Mutational analysis of a minibinder against a bacterial ferredoxin-type protein

The target is a bacterial 2Fe-2S ferredoxin-type domain-containing protein.

Target sequence: MNVNTQLSDISIVVNGECKNATISHRDLLIDVLRNEFGLTGTKRSCDAEVCGACTVLVDGKPVSSCSTLAMECEGASVQTIESAKNDEVMSAIQTAFVKHGALQCGFCTPGMIVAIRALLTRHSAPTVEQIKHYLHGNICRCTGYQKIIEAVQDTARTLNENS

Starting binder sequence: DEIMRLLKIYAAERKILREYTLEAYDKLDGFSEEQKIEGMNLKGNVEYYQMLVLNIFQGDYEEDEMIALLREAIKQLMAAGKKFIDFIKNN

Structure prediction before any mutation:
């Protein structure tokens, strides 16, 4: 009898909606998000360098979905870039990124925006050092810190003025 | 089963480590240079063992072998995690 790894039903709240999947202990969160739930805004890096493209929030904290088992997230709340339509802060970050030209190919951008969303929850007026630290694994060599830092600072100002 | 039990232990430890990683970021301005170096080394050990456990879960092992490897790797992760967490709590 094969009593080891079988498929298990899990329940994850994804972008505010309860979703169910039948997965094994080997399934990565990024693959479940993309292939089971159709949420393809989270990008996988194919290169040996870490760029942070796969960053999502699990219970409000940034995690690398490409190195997180989906079973780790049973009963958790996951937030991806697609939630921006229902997250005023994340939407403001997206707007500021466009305004400041903090984009390049768009491949790394979803992970950066998600990491900044977590930063702004913990720090309403983050310092440049805090911004750099939260983006440590999310900045590729093609994108300079300057435009990203400006976009984050602009977002923080806008949110503080509206509060 | 035992693999799923071990996965739940691993997941709980990862949740705790994420929380303390963010607390470490909050405390960085107050750390001396020596404390920053020590914190980075402890975090690096945690990351090493997290990847070790992940690689075992994804590996092509017989069930009994996977269980034995997971037990040892998770034990090592929790030991590294304790050192990291204690460092953050005490500084």
């Amino acid at each position: 009898m094969n009593v080891n790894t079988q498929l298990s039903d899990i329940s994850i709240v994804v972008n505010g909606e309860c979703k169910n999947a039948t997965i094994s202990h080997r399934d990565l969160l990024i693959d479940v998000l993309r292939n089971e739930f159709g949420l393809t805004g989270t990008k996988r890096s194919c290169d040996a360098e870490v760029c942070g493209a796969c960053t999502v929030l699990v219970d409000g904290k940034p995690v690398s979905s490409c190195s997180t088992l989906a079973m780790e997230c049973e009963g958790a709340s996951v937030q991806t870039i697609e939630s921006a339509k229902n997250d005023e802060v994340m939407s403001a970050i997206q707007t500021a990124f466009v305004k400041h030209g903090a984009l390049q190919c768009g491949f790394c951008t979803p992970g950066m925006i998600v990491a900044i969303r977590a930063l702004l929850t913990r720090h309403s007026a983050p310092t440049v050092e805090q911004i750099k630290h939260y983006l440590h694994g999310n900045i590729c060599r093609c994108t300079g810190y300057q435009k990203i830092i400006e976009a984050v600072q602009d977002t923080a100002r806008t949110l503080n003025e509206n509060s | 089963d035992e693999i799923m039990r071990l996965l739940k232990i691993y997941a709980a430890e990862r949740k705790i480590l994420r929380e303390y990683t963010l607390e470490a970021y909050d405390k960085l301005d107050g750390f001396s240079e020596e404390q920053k170096i020590e914190g980075m080394n402890l975090k690096g050990n945690v990351e090493y063992y997290q990847m070790l456990v992940l690689n075992i879960f994804q590996g092509d092992y017989e069930e009994d072998e996977m269980i034995a490897l997971l037990r040892e790797a998770i034990k090592q992760l929790m030991a590294a995690g304790k050192k990291f967490i204690d460092f953050i709590k005490n500084n």

All structures here are computed, and every effect on binding is a prediction rather than a measurement.

1. The first trial changes binder glutamine 58 to asparagine. This helix 2 residue hydrogen bonds to the backbone of target Arg26 and rests against target Leu28. The mutation is predicted to diminish binding greatly, and the starting design remains the parent sequence. The variant cannot be placed reliably on the target, so its contacts are unknown. Asparagine keeps the amide but is one carbon shorter, and may fail to reach the backbone.

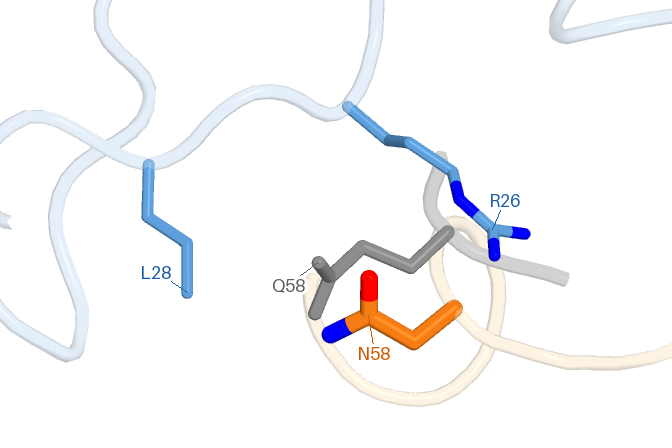
Glutamine 58 to asparagine near target Arg26 and Leu28, with the old side chain gray, the new one orange and target residues blue. These views use one predicted model apiece and draw its polar contacts as dashes; some don't hold up in repeat predictions, and the text doesn't count them.

2. Two helix 1 mutations come together: glutamate 19 to arginine and aspartate 26 to phenylalanine. Binder Glu19 lies against target Lys61, while Asp26 forms a salt bridge with target Arg122 and a hydrogen bond with His123. By the model, the variant is far less likely to bind, and it is discarded. No dependable complex emerges. Removing two acids and adding a base beside positive target residues is plausibly costly, though neither mutation is isolated.

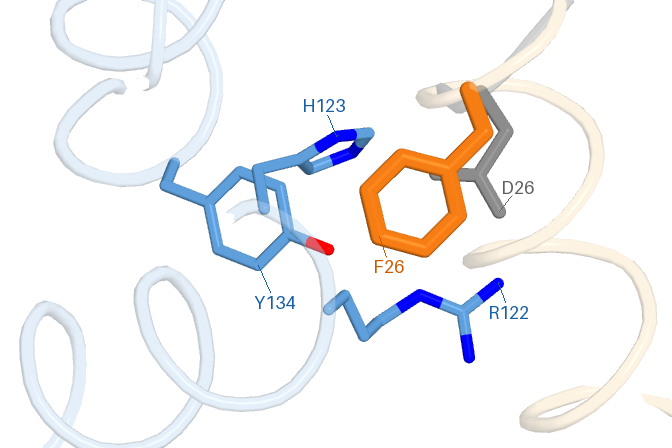
Aspartate 26 to phenylalanine, with the variant overlaid on the earlier pose, near target Arg122, His123 and Tyr134.

3. Early in helix 1, isoleucine 3 to leucine is paired with methionine 4 to lysine. The original residues contact target His25 and Met71, respectively. Predicted binding is essentially unchanged, and the parent sequence stands. Binder Leu3 keeps the His25 contact, whereas Lys4 only grazes target Ser8 and Met71, suggesting that close packing at position 4 is dispensable.

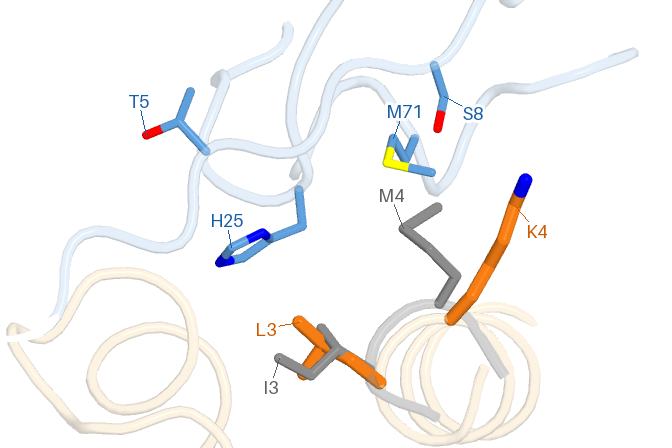
Isoleucine 3 to leucine and methionine 4 to lysine, with target Thr5, Ser8, His25 and Met71.

4. In helix 3, glutamate 63 to arginine replaces a residue that just brushes target Val3. The mutation is computed to be neutral and is not retained. Arginine lies more fully against Val3, but neither this contact nor the reversed charge appears to matter much.

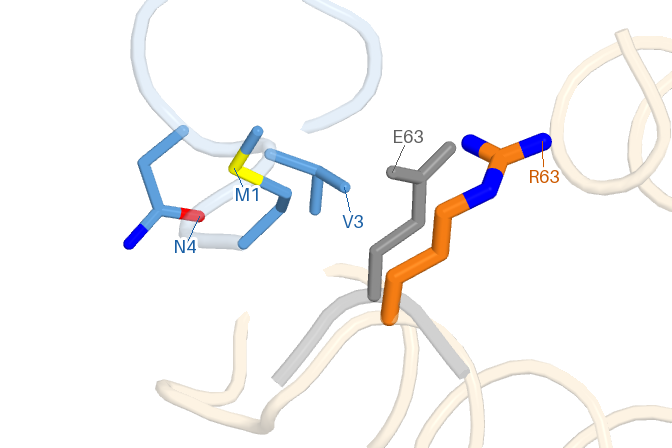
Glutamate 63 to arginine beside target Met1, Val3 and Asn4.

5. This trial combines isoleucine 3 to threonine with leucine 28 to aspartate, at helix 1 positions touching target His25 and His133, respectively. The model finds binding about as likely as before, so the parent sequence is kept. Both polar replacements preserve those contacts, which suggests that neither depends strongly on a hydrophobic side chain.

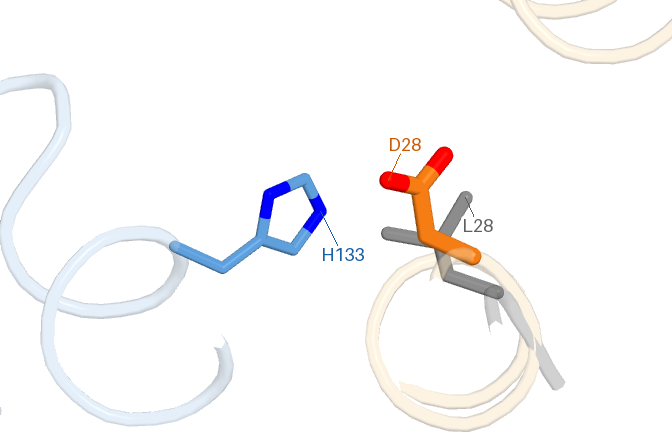
Leucine 28 to aspartate next to target His133.

6. Binder leucine 22, in helix 1, sits among target Lys61, Pro62, Arg122 and Tyr134. Changing leucine 22 to asparagine is computed to be highly unfavorable, and the variant is dropped. Asparagine makes only glancing contact with the first three and leaves Tyr134, while binder Arg18 loses its salt bridge to target Glu72. The two rings and the aliphatic stems of lysine and arginine probably form a patch that a short amide covers poorly.

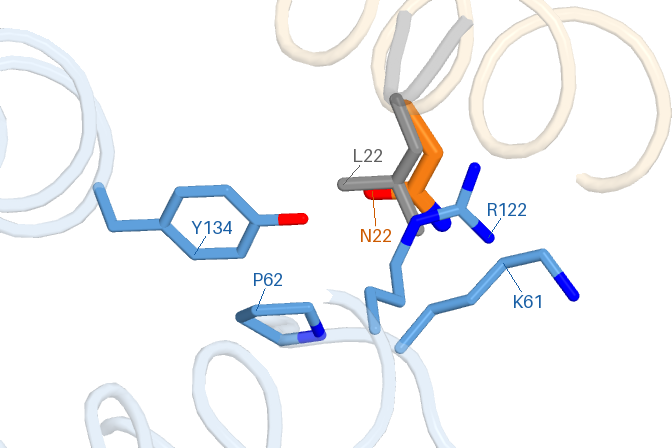
Leucine 22 to asparagine among target Lys61, Pro62, Arg122 and Tyr134.

7. Methionine 4 to lysine returns, now with alanine 11 to glutamate. In the parent sequence these helix 1 residues contact target Met71 and Glu72, respectively. The pair is predicted to diminish binding sharply and is not kept. Binder Lys4 hydrogen bonds to target Ser8, Glu11 presses against Glu72, and binder Gln58 loses its bond to the target backbone. Since Lys4 is tolerated in trial 3, repulsion between the glutamates is the likelier cause, although Glu11 is not tested alone.

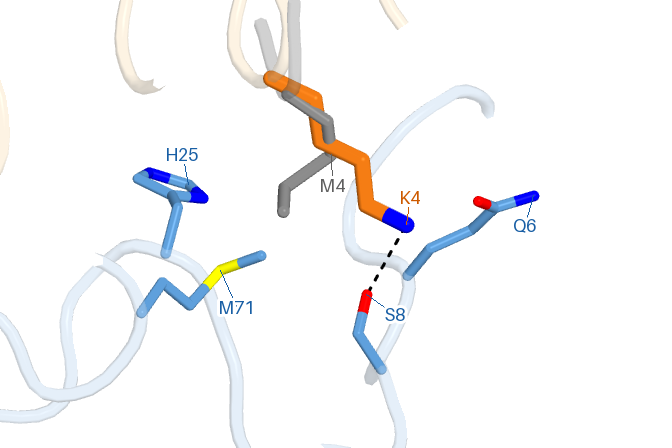
Methionine 4 to lysine with target Gln6, Ser8, His25 and Met71.

8. Leucine 7 to phenylalanine accompanies leucine 22 to methionine. Binder Leu7, in helix 1, nestles against target His25, Leu69 and Met71, and Leu22 covers the patch around target Pro62. This variant is less likely to bind, by the model, and is set aside. Met22 retains all of leucine's partners, but Phe7 trades His25 for target Glu72. Binder Tyr10 and Ala11 lose contact with Glu72, and binder Phe57 loses its backbone hydrogen bond to His25, pointing tentatively to position 7.

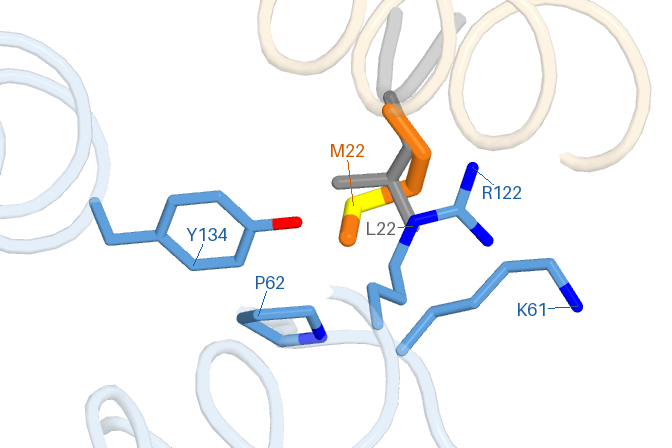
Leucine 22 to methionine among target Lys61, Pro62, Arg122 and Tyr134.

9. Leucine 7 to phenylalanine is next made alone, at the same site beside target His25, Leu69 and Met71. The mutation is computed to be unfavorable, leaving the parent sequence in place. Again the ring exchanges His25 for target Glu72, which binder Tyr10 and Ala11 no longer touch. Phenylalanine seems too bulky here, and could account for the previous result without any harm from Met22.

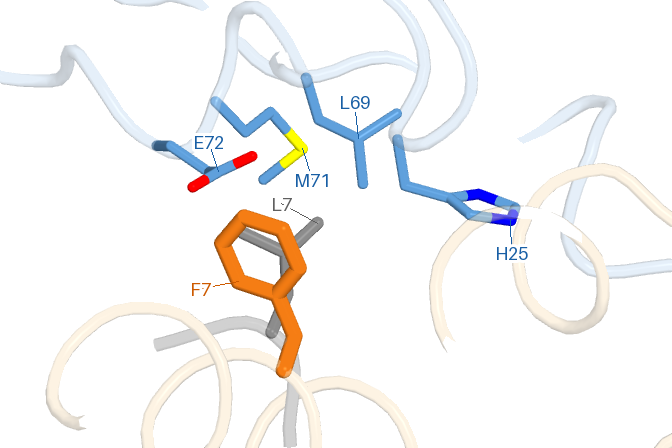
Leucine 7 to phenylalanine with target His25, Leu69, Met71 and Glu72.

10. At the far end of helix 1, leucine 28 to isoleucine alters a residue that contacts only target His133. This mutation is predicted to boost binding, and the variant becomes the parent sequence. Isoleucine reaches target Glu129 and Gln130 as well as His133. Binder Asp26 gains hydrogen bonds to target Tyr134 and, through backbone, Gln130, while binder Asp29 bonds to target Thr127. Branching nearer the backbone may seat this end of the binder more snugly.

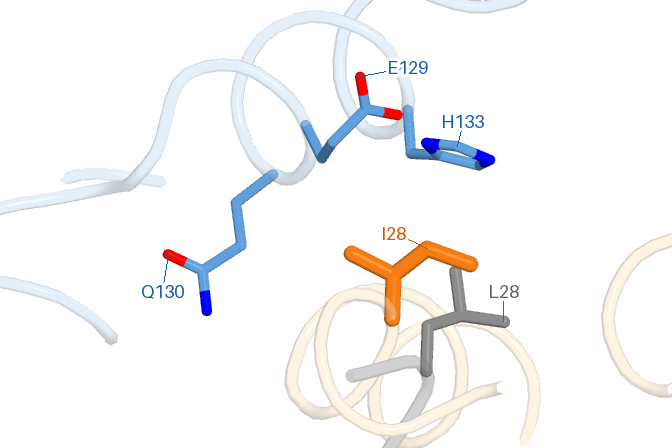
Leucine 28 to isoleucine against target Glu129, Gln130 and His133.

11. Aspartate 26 to tyrosine replaces the binder residue that now pairs with target Arg122 and hydrogen bonds to His123, Gln130 and Tyr134. The computed effect is strongly unfavorable, and the aspartate stays. Tyrosine merely leans on His123, binder Ile28 loses target Glu129 and Gln130, and binder Asp29 moves from target Thr127 toward the like-charged Glu129. A compact carboxylate apparently organizes this region, consistent with trial 2.

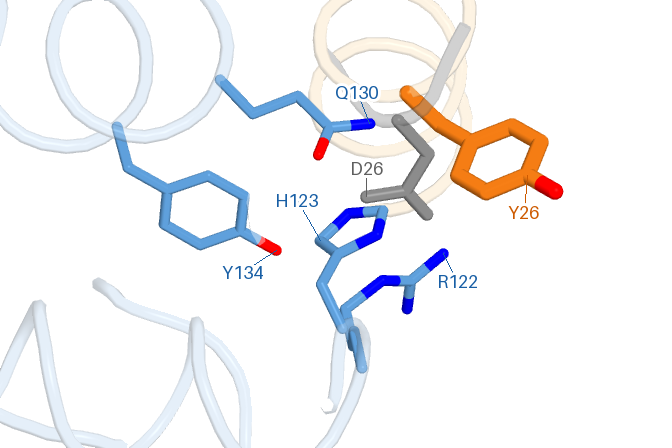
Aspartate 26 to tyrosine with target Arg122, His123, Gln130 and Tyr134.

12. Phenylalanine 31 to tyrosine adds a hydroxyl to a binder loop residue with no persistent target contact. The model predicts no appreciable change in binding, and the mutation is not adopted. Tyrosine also stays clear of the target. Elsewhere, binder Asp60 engages target Asn4 and Arg26, and binder Glu62 bonds to the backbone of target Met1, without evident benefit.

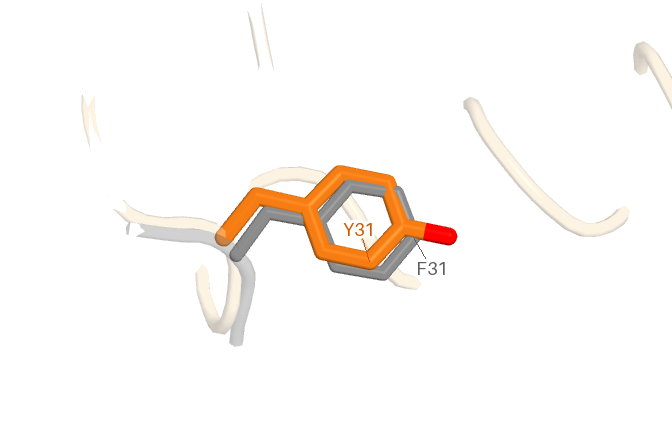
Phenylalanine 31 to tyrosine, with no target residue near enough to draw.

13. Leucine 22 to glutamate puts a charge into the binder's contact with target Lys61, Pro62, Arg122 and Tyr134. Binding becomes less likely, by the model, so leucine is retained. Glutamate forms salt bridges with Lys61 and Arg122 but abandons Pro62 and Tyr134, and binder Asp26 loses its bonds to target Gln130 and Tyr134. Charge pairing seems not to repay the lost nonpolar contact.

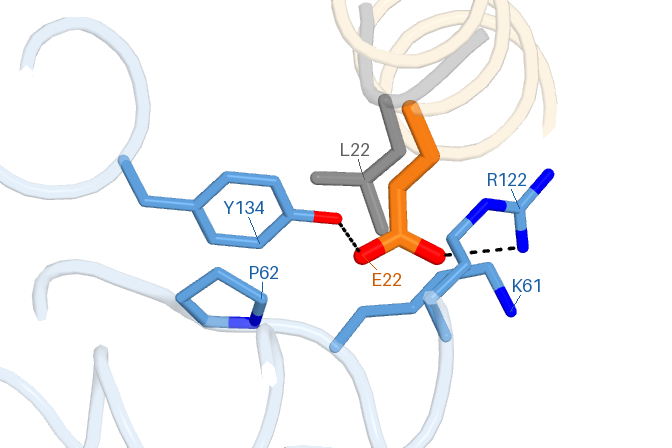
Leucine 22 to glutamate among target Lys61, Pro62, Arg122 and Tyr134.

14. Leucine 22 to glutamine places a neutral amide against the same target patch. It is predicted to diminish binding severely, and the parent sequence is unchanged. Like glutamate, glutamine touches target Lys61 and Arg122 and misses Pro62 and Tyr134, but it forms no salt bridges. This may explain why both amides fare worse than the acid.

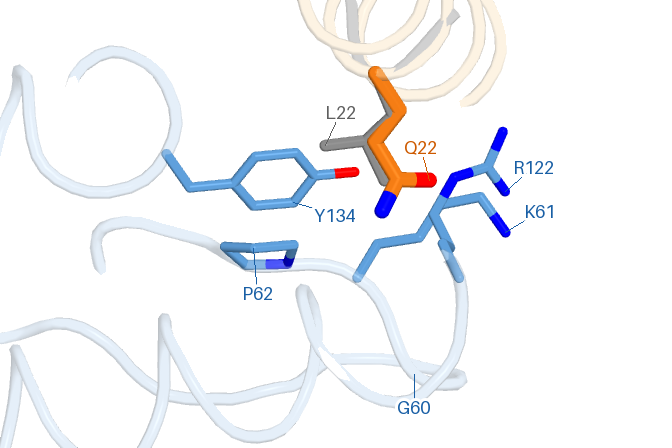
Leucine 22 to glutamine with target Gly60, Lys61, Pro62, Arg122 and Tyr134.

15. Aspartate 29 to proline is combined with phenylalanine 57 to tyrosine. Binder Asp29 hydrogen bonds to target Thr127, while Phe57, in helix 2, lies on target His25 and Leu69 and makes a backbone hydrogen bond to His25. Together the mutations are computed to be unfavorable, and neither is carried forward. Tyr57 keeps the packing but not the bond. Pro29 gives up Thr127, and several contacts gained in trial 10 disappear. Proline may distort the end of helix 1, but the two effects cannot be separated.

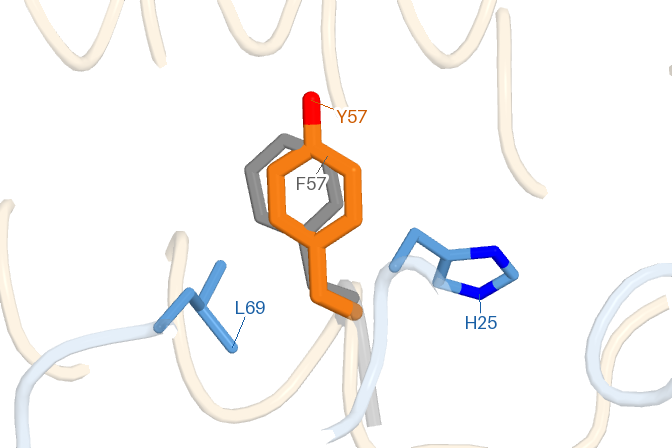
Phenylalanine 57 to tyrosine against target His25 and Leu69.

16. Glycine 59 to alanine comes with glutamate 63 to aspartate. In the parent sequence, the binder's loop residue Gly59 makes a backbone hydrogen bond to target Asn4, and Glu63 contacts target Val3. Predicted binding holds roughly level, and the parent sequence is kept. Ala59 has no lasting contact and Asp63 only skims Asn4, while binder Asp60 gains a salt bridge to target Arg26. The lost contacts may be minor, or offset by that bridge.

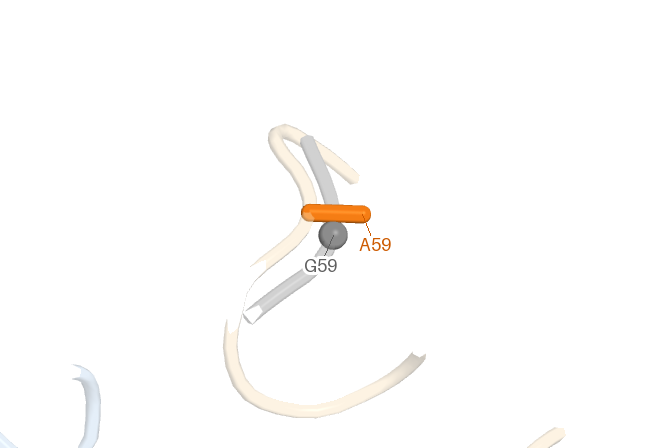
Glycine 59 to alanine, with no target residue within drawing distance.

17. Glutamate 23 to glutamine and alanine 24 to methionine alter neighbors in helix 1. Binder Glu23 lightly touches target Arg122, and Ala24 has no consistent target contact. The pair is predicted to boost binding and is carried forward. Gln23 still only brushes Arg122 and Met24 makes no regular contact, so the contacts do not explain the gain, and neither mutation can be credited alone.

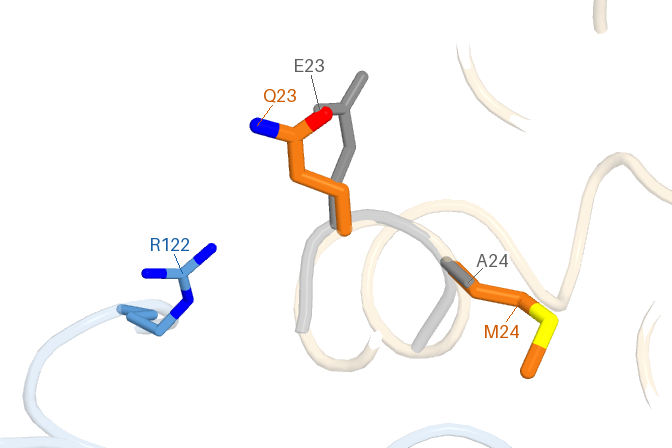
Glutamate 23 to glutamine and alanine 24 to methionine near target Arg122.

The best design overall comes from trial 17 and carries leucine 28 to isoleucine, glutamate 23 to glutamine and alanine 24 to methionine. By the model, it is far more likely to bind than the starting design, and its interface is predicted with confidence.

Final binder sequence: DEIMRLLKIYAAERKILREYTLQMYDKIDGFSEEQKIEGMNLKGNVEYYQMLVLNIFQGDYEEDEMIALLREAIKQLMAAGKKFIDFIKNN

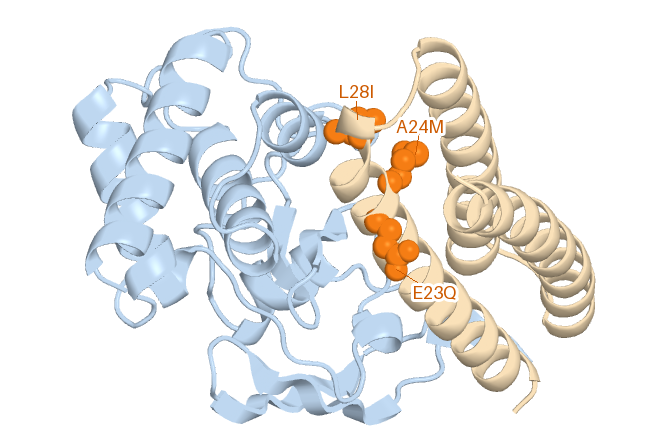
The final complex, with the target pale blue, the binder pale orange and side chains that differ from the start as orange spheres.

Against this target, the predictions favor an interface carried mainly by helix 1 and supported by the end of helix 2. Binder position 22 is best served by leucine, or possibly methionine, covering target Pro62 and Tyr134. Position 26 favors aspartate facing target Arg122 and His123, and position 28 favors isoleucine against target Glu129, Gln130 and His133. Leucine at position 7 fits target His25, Leu69 and Met71, while glutamine at 58 reaches the backbone of target Arg26. Gln23 and Met24 are favored as a pair.

The final model also pairs binder Arg14 and Arg18 with target Glu72, and binder Glu19 with target Lys61 and Arg122, though none of these is tested singly. Binder positions 3, 4, 31, 59 and 63 appear tolerant. The predictions argue against polar residues at 22, aromatic rings at 7 or 26, and a shorter amide at 58. With less certainty, because they appear only in combinations, they also disfavor glutamate at 11, arginine at 19, and proline at 29 together with tyrosine at 57.